# Refining an antibody Fv against a carboxypeptidase regulatory-like domain

The target, a carboxypeptidase regulatory-like domain-containing protein from Rubinisphaera brasiliensis: MRVSIAAVLTAFSLFLTGCGGGGDTPDLGKVYGKVTIDGNPAASVLVTYTPAAGGRQSIGETGPDGSYQLVYSSDNMGAIIGEHNVTISSIVELDPESADTMNPGSSVPKEYLDVTKTVTVDAGSNEIDLTYP

The starting Fv, heavy chain (HC) and light chain (LC): VH: EVQLQESGPSLVKPSQTLSLTCSVTGDSITRGISSWIRKFPGNKLEYMGYIYNKDFDLYHPSLKSRISITRDTSKNQHYLQLSSVTTEDTATYYCANNGTLYWGEGTLVTVSA VL: DIVLTQSPATLSVTPGDSVSLSCRASQSVNGYLHWYQQKSHESPRLLIKYTNQLVSGIPSRFSGSGSGTDFTLSINSVETEDFGMYFCQQRYNFPYTFGGGTKLEIK

Folding the sequences together gives this model.
Amino acid sequence: MRVSIAAVLTAFSLFLTGCGGGGDTPDLGKVYGKVTIDGNPAASVLVTYTPAAGGRQSIGETGPDGSYQLVYSSDNMGAIIGEHNVTISSIVELDPESADTMNPGSSVPKEYLDVTKTVTVDAGSNEIDLTYP
Amino acid sequence: EVQLQESGPSLVKPSQTLSLTCSVTGDSITRGISSWIRKFPGNKLEYMGYIYNKDFDLYHPSLKSRISITRDTSKNQHYLQLSSVTTEDTATYYCANNGTLYWGEGTLVTVSA
Amino acid sequence: DIVLTQSPATLSVTPGDSVSLSCRASQSVNGYLHWYQQKSHESPRLLIKYTNQLVSGIPSRFSGSGSGTDFTLSINSVETEDFGMYFCQQRYNFPYTFGGGTKLEIK
Repeated sequence: MRVSIAAVLTAFSLFLTGCGGGGDTPDLGKVYGKVTIDGNPAASVLVTYTPAAGGRQSIGETGPDGSYQLVYSSDNMGAIIGEHNVTISSIVELDPESADTMNPGSSVPKEYLDVTKTVTVDAGSNEIDLTYP
Repeated sequence: EVQLQESGPSLVKPSQTLSLTCSVTGDSITRGISSWIRKFPGNKLEYMGYIYNKDFDLYHPSLKSRISITRDTSKNQHYLQLSSVTTEDTATYYCANNGTLYWGEGTLVTVSA
Repeated sequence: DIVLTQSPATLSVTPGDSVSLSCRASQSVNGYLHWYQQKSHESPRLLIKYTNQLVSGIPSRFSGSGSGTDFTLSINSVETEDFGMYFCQQRYNFPYTFGGGTKLEIK
């Protein structure tokens, strides 16, 4: 599968690329995978990778098949190389029913909102699936 | 029911900063991303960018040097600032929450001398 | 940026007709394709998410289909309240982009 990254946003005042310390983006690994909750692909879930050693988060939103890919900044996909604490959350993007009738995604059952998984991001491409439980 | 309302000036002079406020009722702005979209004359829509939290936001590349989206969660509001405006920034500006699930009513901003 | 091309630009129909609106992407959007309606003097309203998922509260005469780069919004038996603009949007790659719109108007 080819992912085209045509949209580049260079936000100087927002330091989305970490440019405050000299303008260099840290070394990144590309990350993609799928989220499964209770045996089913979990659509419309926000996946957040927080570097254990500090630095900018990376996030991704799952699609209809539960797949996600991480965005680091407007210019870069992926996440900082190293260990990450991974959480999933109830961002109700495009889903009023999740906001109204369930907490999951609100679509994420409450017991999984407190779950933190630890993963390692390596250089290159990383396929990291997240399964709850 | 989630409702969003834009407020701010309808007329801004070139080179000034356009500042708009989105006031949200019916849900917390922290439950999703808060974004701004504009519609140019001729029905062309542009997704300007969004803020997820204080540590993560993304902006359209054409706006990267001039845009800021921020939140005040205690007021349940989010804000757009667009600096150095020109007449090409004349558009109807919409705020949105939960991606583009909930939209505000839109506010026409005209940039002219 | 992923370019979305909608066709036709204008579609003139009589209430009761069934219609299809096309959205073509310049590259695959992996099903992250959404449809909005915007009536005169209103803000856009989400109709279909993720290609074919009908949003709660939207009439079942609306449906979506497609894959890869080619997507269709279908309206079975157009009603008078359906006239207005229709936009597709991809949320696969940032910046998220919209198509140029199709105007559905009364014949």

Numbering is sequential along each chain, and residues without an HC or LC label belong to the target. HC CDR2 lies across strand residues L46 and I59 and the loops carrying R56, Q57 and V71 to S74. HC CDR3 meets the loop from V92 to D95, while the LC touches L94 and the stretch from E61 to P64.

All structures and binding outcomes here are computed, not measured.

## Variant 1: HC I to P at position 33, K to D at 54, D to R at 55, F to Y at 56

This variant is flagged as probably tighter than the starting design. HC Y56 keeps the old ring's packing on R56, Q57, I59 and Y72, adds S58, and hydrogen-bonds to the V71 backbone, presumably through its new hydroxyl. HC R55 packs against Q57 and bonds to the G55 backbone, where aspartate only grazed the loop.

HC P33 gives up isoleucine's contacts with E93, and HC position 54 makes no steady contact either way. The pose also shifts, and no single substitution can take the credit. This becomes the working design.

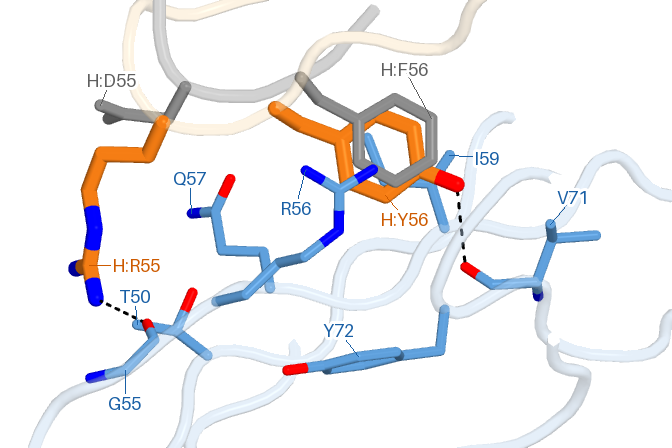
HC F to Y at 56 and D to R at 55 near G55, Q57 and V71, with old side chains gray, new ones orange and target residues blue. Each close-up shows one of several predicted models, with close polar atoms joined by dashes; the text counts only contacts that most of the models share.

## Variant 2: HC D to E at position 27, Y to V at 50, Y to W at 52; LC G to S at 31

The predicted binding call is a large loss. The variant cannot be placed reliably, leaving only the old contacts as clues. HC Y52 rests on L46 and I59 and hydrogen-bonds to S89, a fit that bulkier tryptophan might spoil, though the other substitutions may contribute. None is kept.

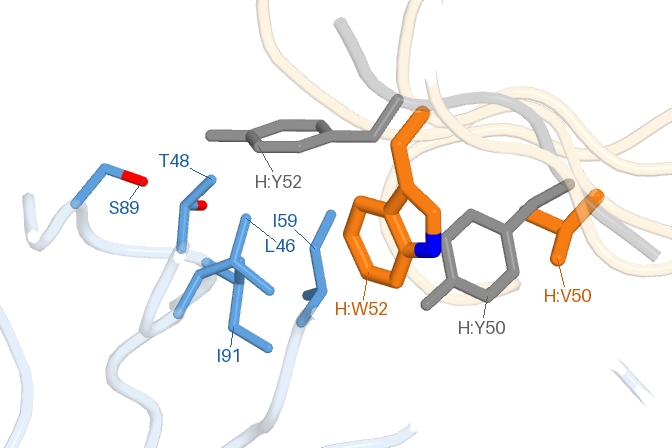
HC Y to W at 52 and Y to V at 50, with L46, I59 and S89.

## Variant 3: HC Y to G at position 59, L to F at 101, Y to H at 102; LC Y to M at 96

The binder bearing these substitutions is expected to stick far worse than the working design. Again, no dependable pose emerges. Of the replaced residues, only HC L101 makes substantial contact, with E93. Phenylalanine could crowd that loop, or losing three tyrosines could unsettle the Fv itself. The set is dropped.

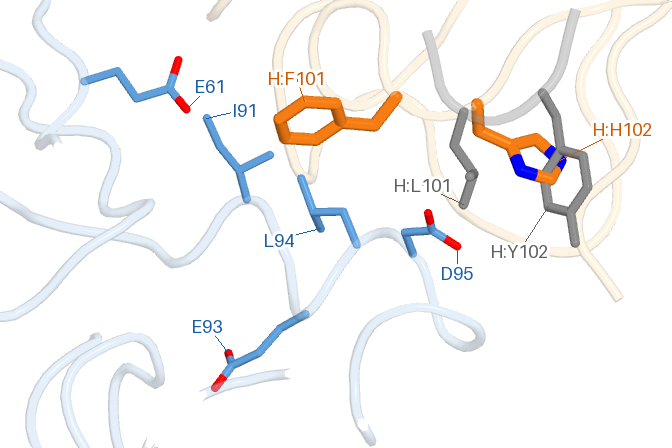
HC L to F at 101 and Y to H at 102, with E93, L94 and D95.

## Variant 4: HC S to W at position 34, L to V at 101

With this pair, the Fv is predicted to be a better binder than the working design. HC V101 packs against both E93 and L94, where leucine met only E93, so a compact side chain may suit this loop. HC position 34 has no steady target contact before or after, but tryptophan could act indirectly.

Elsewhere, HC Y52 switches its hydrogen bond from S89 to T48, and HC Y59 and HC Y102 gain bonds to S74 and D95, respectively. Both substitutions carry forward.

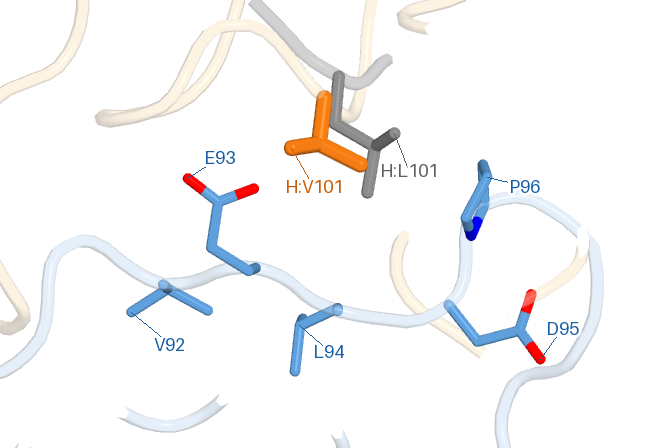
HC L to V at 101, beside the loop from V92 to P96.

## Variant 5: HC Y to I at position 50, L to I at 58

Predicted binding goes down with this pair. HC I58 preserves the packing on V71 and S73, while HC I50 loses tyrosine's light touch on I59. The HC Y52 bond to T48 and the HC D57 salt bridge to R56 also disappear, among other changes, and new contacts with D75 and Q69 apparently fail to compensate. Neither substitution stays.

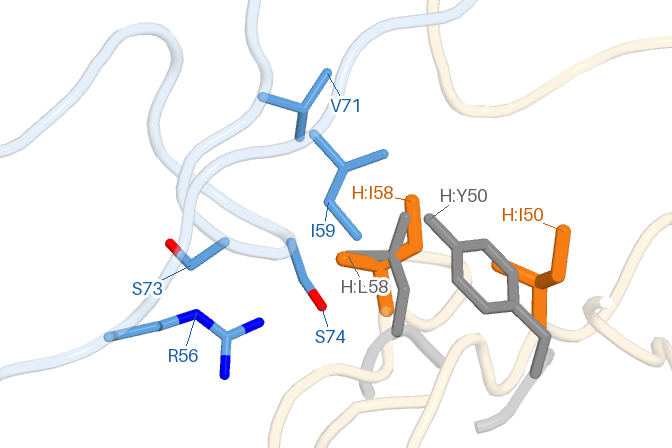
HC L to I at 58 and Y to I at 50, with I59, V71 and S73.

## Variant 6: HC R to Q at position 55

The substitution is roughly neutral for computed affinity. Glutamine only brushes R56 and Q57, giving up arginine's packing and its bond to the G55 backbone. Those contacts seem to contribute little. The working design keeps arginine.

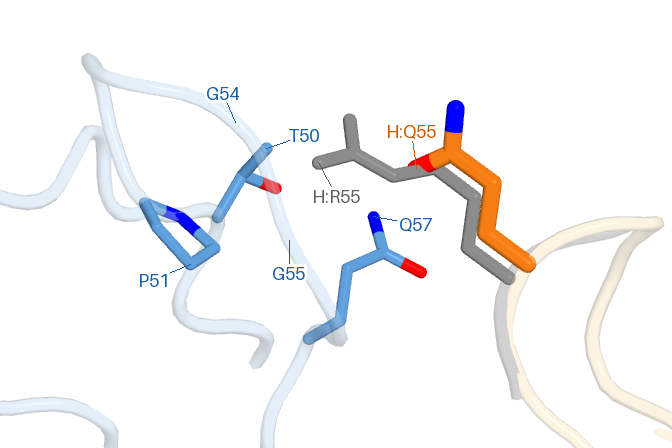
HC R to Q at 55, near G55 and Q57.

## Variant 7: HC Y to A at position 56

This variant is flagged as probably far looser than the working design. Alanine just grazes Q57, losing the ring's broad packing and the V71 backbone bond. Gains elsewhere do not rescue it, suggesting that the tyrosine is an anchor. It stays.

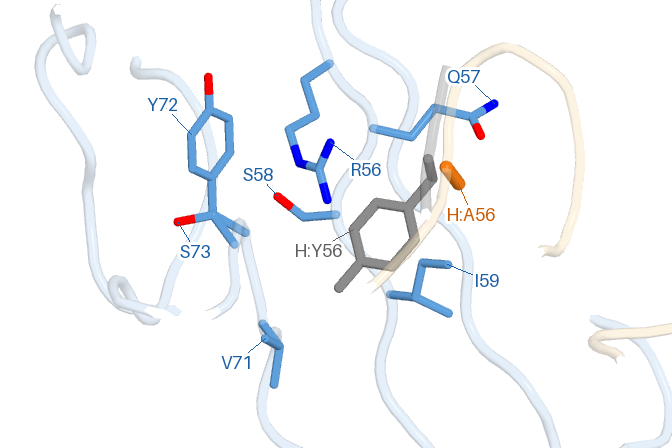
HC Y to A at 56, among Q57, I59, V71 and Y72.

## Variant 8: HC Y to H at position 102

The predicted binding call is essentially no change. Histidine still lies against L94 but lets go of D95, so that contact appears dispensable. This hints that the other substitutions explain variant 3, although the background differs. Tyrosine remains.

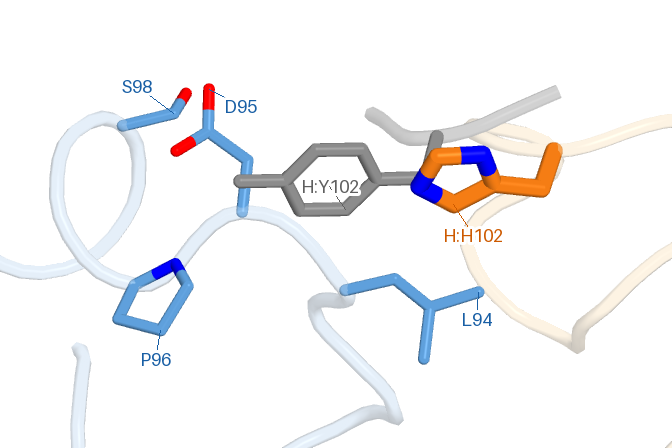
HC Y to H at 102, beside L94 and D95.

## Variant 9: HC L to K at position 58

The binder bearing this lysine is expected to stick far worse than the working design, and its pose is uncertain. Leucine sits against V71 and S73. Lysine would plausibly bury a charge there, near the positive R56, whereas isoleucine preserved the packing. Leucine is retained.

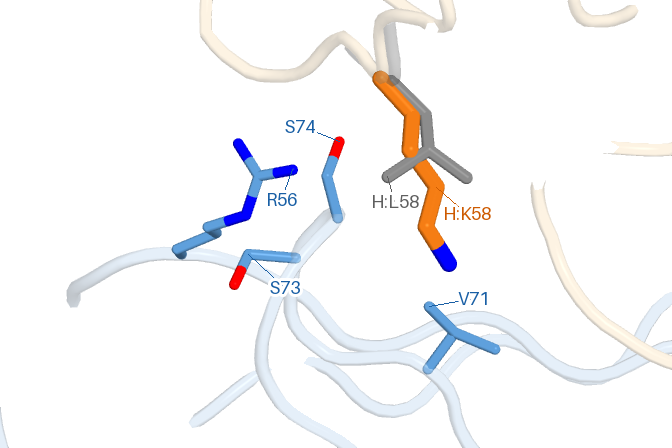
HC L to K at 58, laid onto the earlier design's pose near R56, V71 and S73.

## Variant 10: HC N to Y at position 98

With this substitution, the Fv is predicted to be a better binder than the working design. Asparagine scarcely reaches I91, whereas tyrosine packs against it and hydrogen-bonds to E61. A ring tipped with a hydroxyl seems well matched to a hydrophobic side chain beside a carboxylate. HC Y98 carries forward.

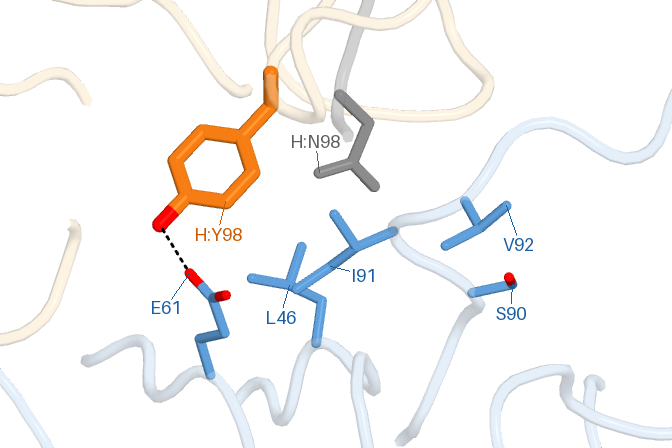
HC N to Y at 98, with E61 and I91.

## Variant 11: LC K to T at position 49

Predicted binding stays about level. This framework lysine skims V92, M102, N103 and S106, while threonine settles against P104, apparently an even trade. The working design keeps lysine.

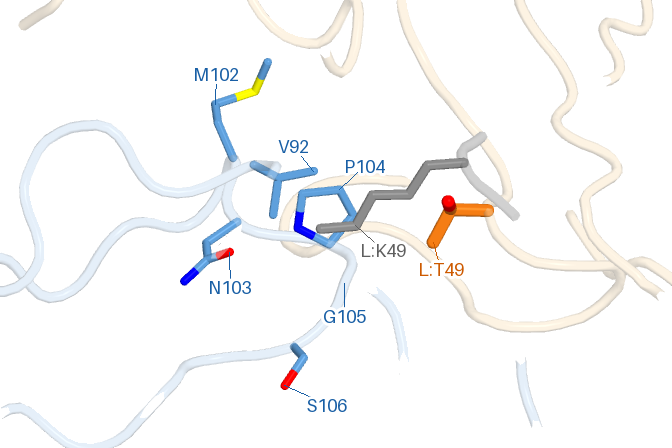
LC K to T at 49, near V92 and M102 to S106.

## Variant 12: HC R to S at position 55

The substitution has little effect on computed affinity. Serine loses arginine's contacts with G55 and Q57, echoing glutamine. The HC D57 salt bridge to R56 also goes, so its loss alone is unlikely to explain variant 5. Arginine stays.

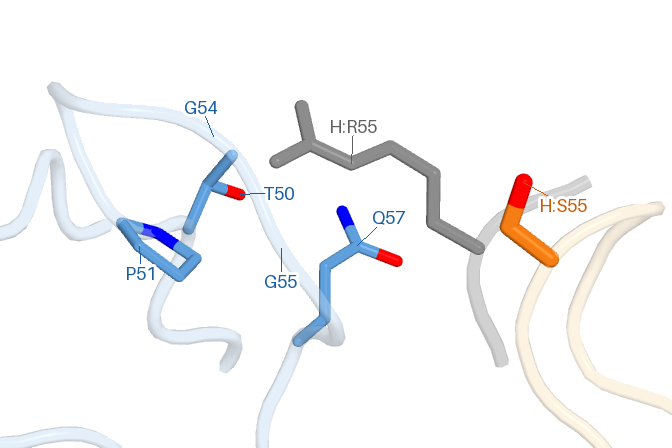
HC R to S at 55, near P51, G55 and Q57.

## Variant 13: HC Y to T at position 56

This variant is flagged as probably much looser than the working design. Threonine hydrogen-bonds to Q57 but forfeits the ring's packing and the V71 bond. A hydroxyl on a short side chain seems no replacement for tyrosine's reach and surface. The substitution is discarded.

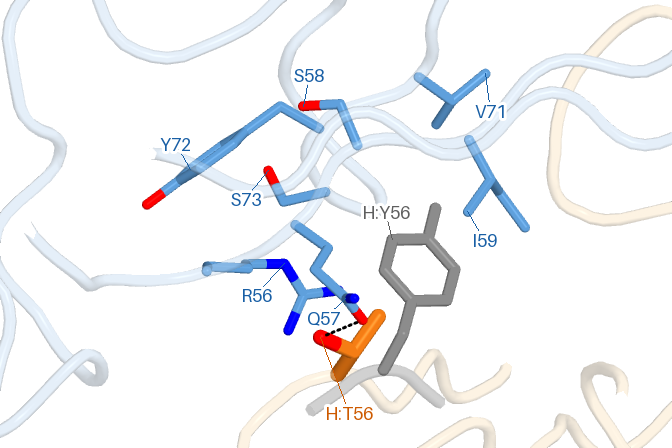
HC Y to T at 56, among Q57, I59, V71 and Y72.

## Variant 14: HC Y to F at position 50

The predicted binding call is a gain. Removing the hydroxyl turns a glancing contact with I59 into steady packing, perhaps because a nonpolar ring sits more easily against isoleucine. The losses with valine and isoleucine here fit a preference for a ring, though neither was tested alone. HC F50 joins the working design.

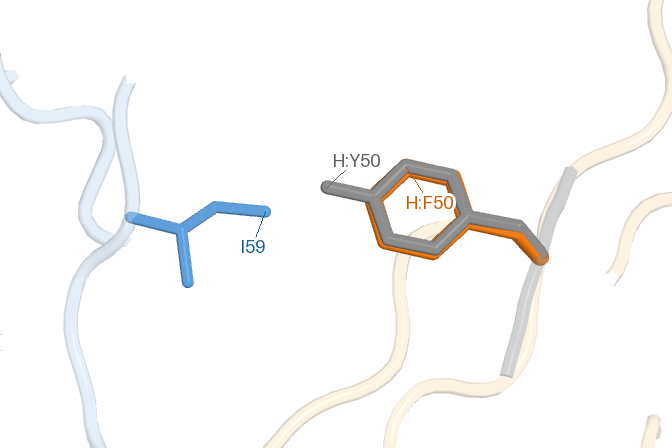
HC Y to F at 50 beside I59, with the old binder laid onto the new pose.

## Variant 15: HC V to E at position 101

The binder bearing this glutamate is expected to stick about as well as the working design. Valine's packing on V92 and E93 shrinks to a faint touch on V92. New contacts from HC D27 and HC W34 to L94 may offset the loss. Valine is kept.

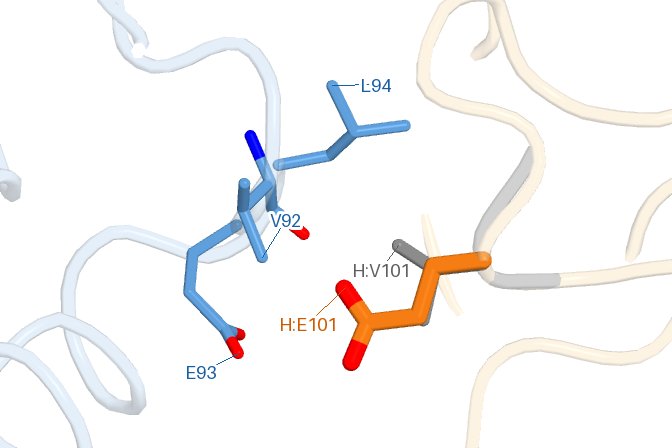
HC V to E at 101, with V92, E93 and L94.

## Variant 16: HC N to Y at position 97

The substitution reduces computed affinity. Tyrosine trades asparagine's bond to the V92 backbone for one to the S90 backbone and packs against I91, while HC R55 loses a bond to P51. These contacts do not clearly explain the decline. Asparagine remains.

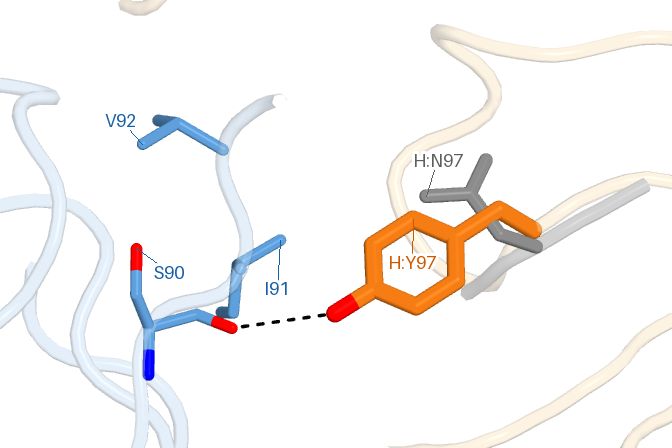
HC N to Y at 97, with S90, I91 and V92.

## The final design

Variant 14 is the best overall, with predicted binding far better than the start. Its substitutions are all in the HC, which now carries P33, W34, F50, D54, R55, Y56, Y98 and V101.

Its sequence: VH: EVQLQESGPSLVKPSQTLSLTCSVTGDSITRGPWSWIRKFPGNKLEYMGFIYNDRYDLYHPSLKSRISITRDTSKNQHYLQLSSVTTEDTATYYCANYGTVYWGEGTLVTVSA VL: DIVLTQSPATLSVTPGDSVSLSCRASQSVNGYLHWYQQKSHESPRLLIKYTNQLVSGIPSRFSGSGSGTDFTLSINSVETEDFGMYFCQQRYNFPYTFGGGTKLEIK

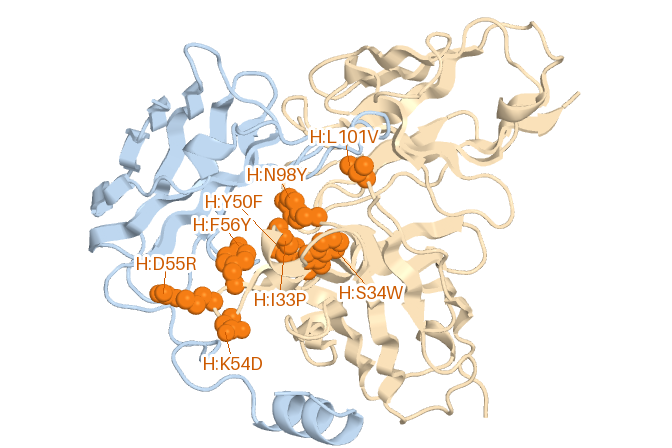
The final complex, target pale blue and binder pale orange, with side chains that differ from the start as orange spheres.

## What this target wants

The predictions favor an aromatic, hydrophobic HC CDR2: tyrosine at HC position 56 for broad packing and the V71 backbone bond, phenylalanine at HC position 50 against I59, and leucine at HC position 58 beside S73. HC Y52 covers L46, T48 and I59, though it is never varied alone.

In HC CDR3, they favor tyrosine at position 98, spanning I91 and E61, and asparagine over tyrosine at 97. The unchanged LC Y32, LC Y50 and LC R91 also converge on E61.

HC positions 55, 101 and 102 and LC position 49 tolerate the single substitutions tried. The clearest things to avoid are a small side chain at HC position 56 and lysine at HC position 58.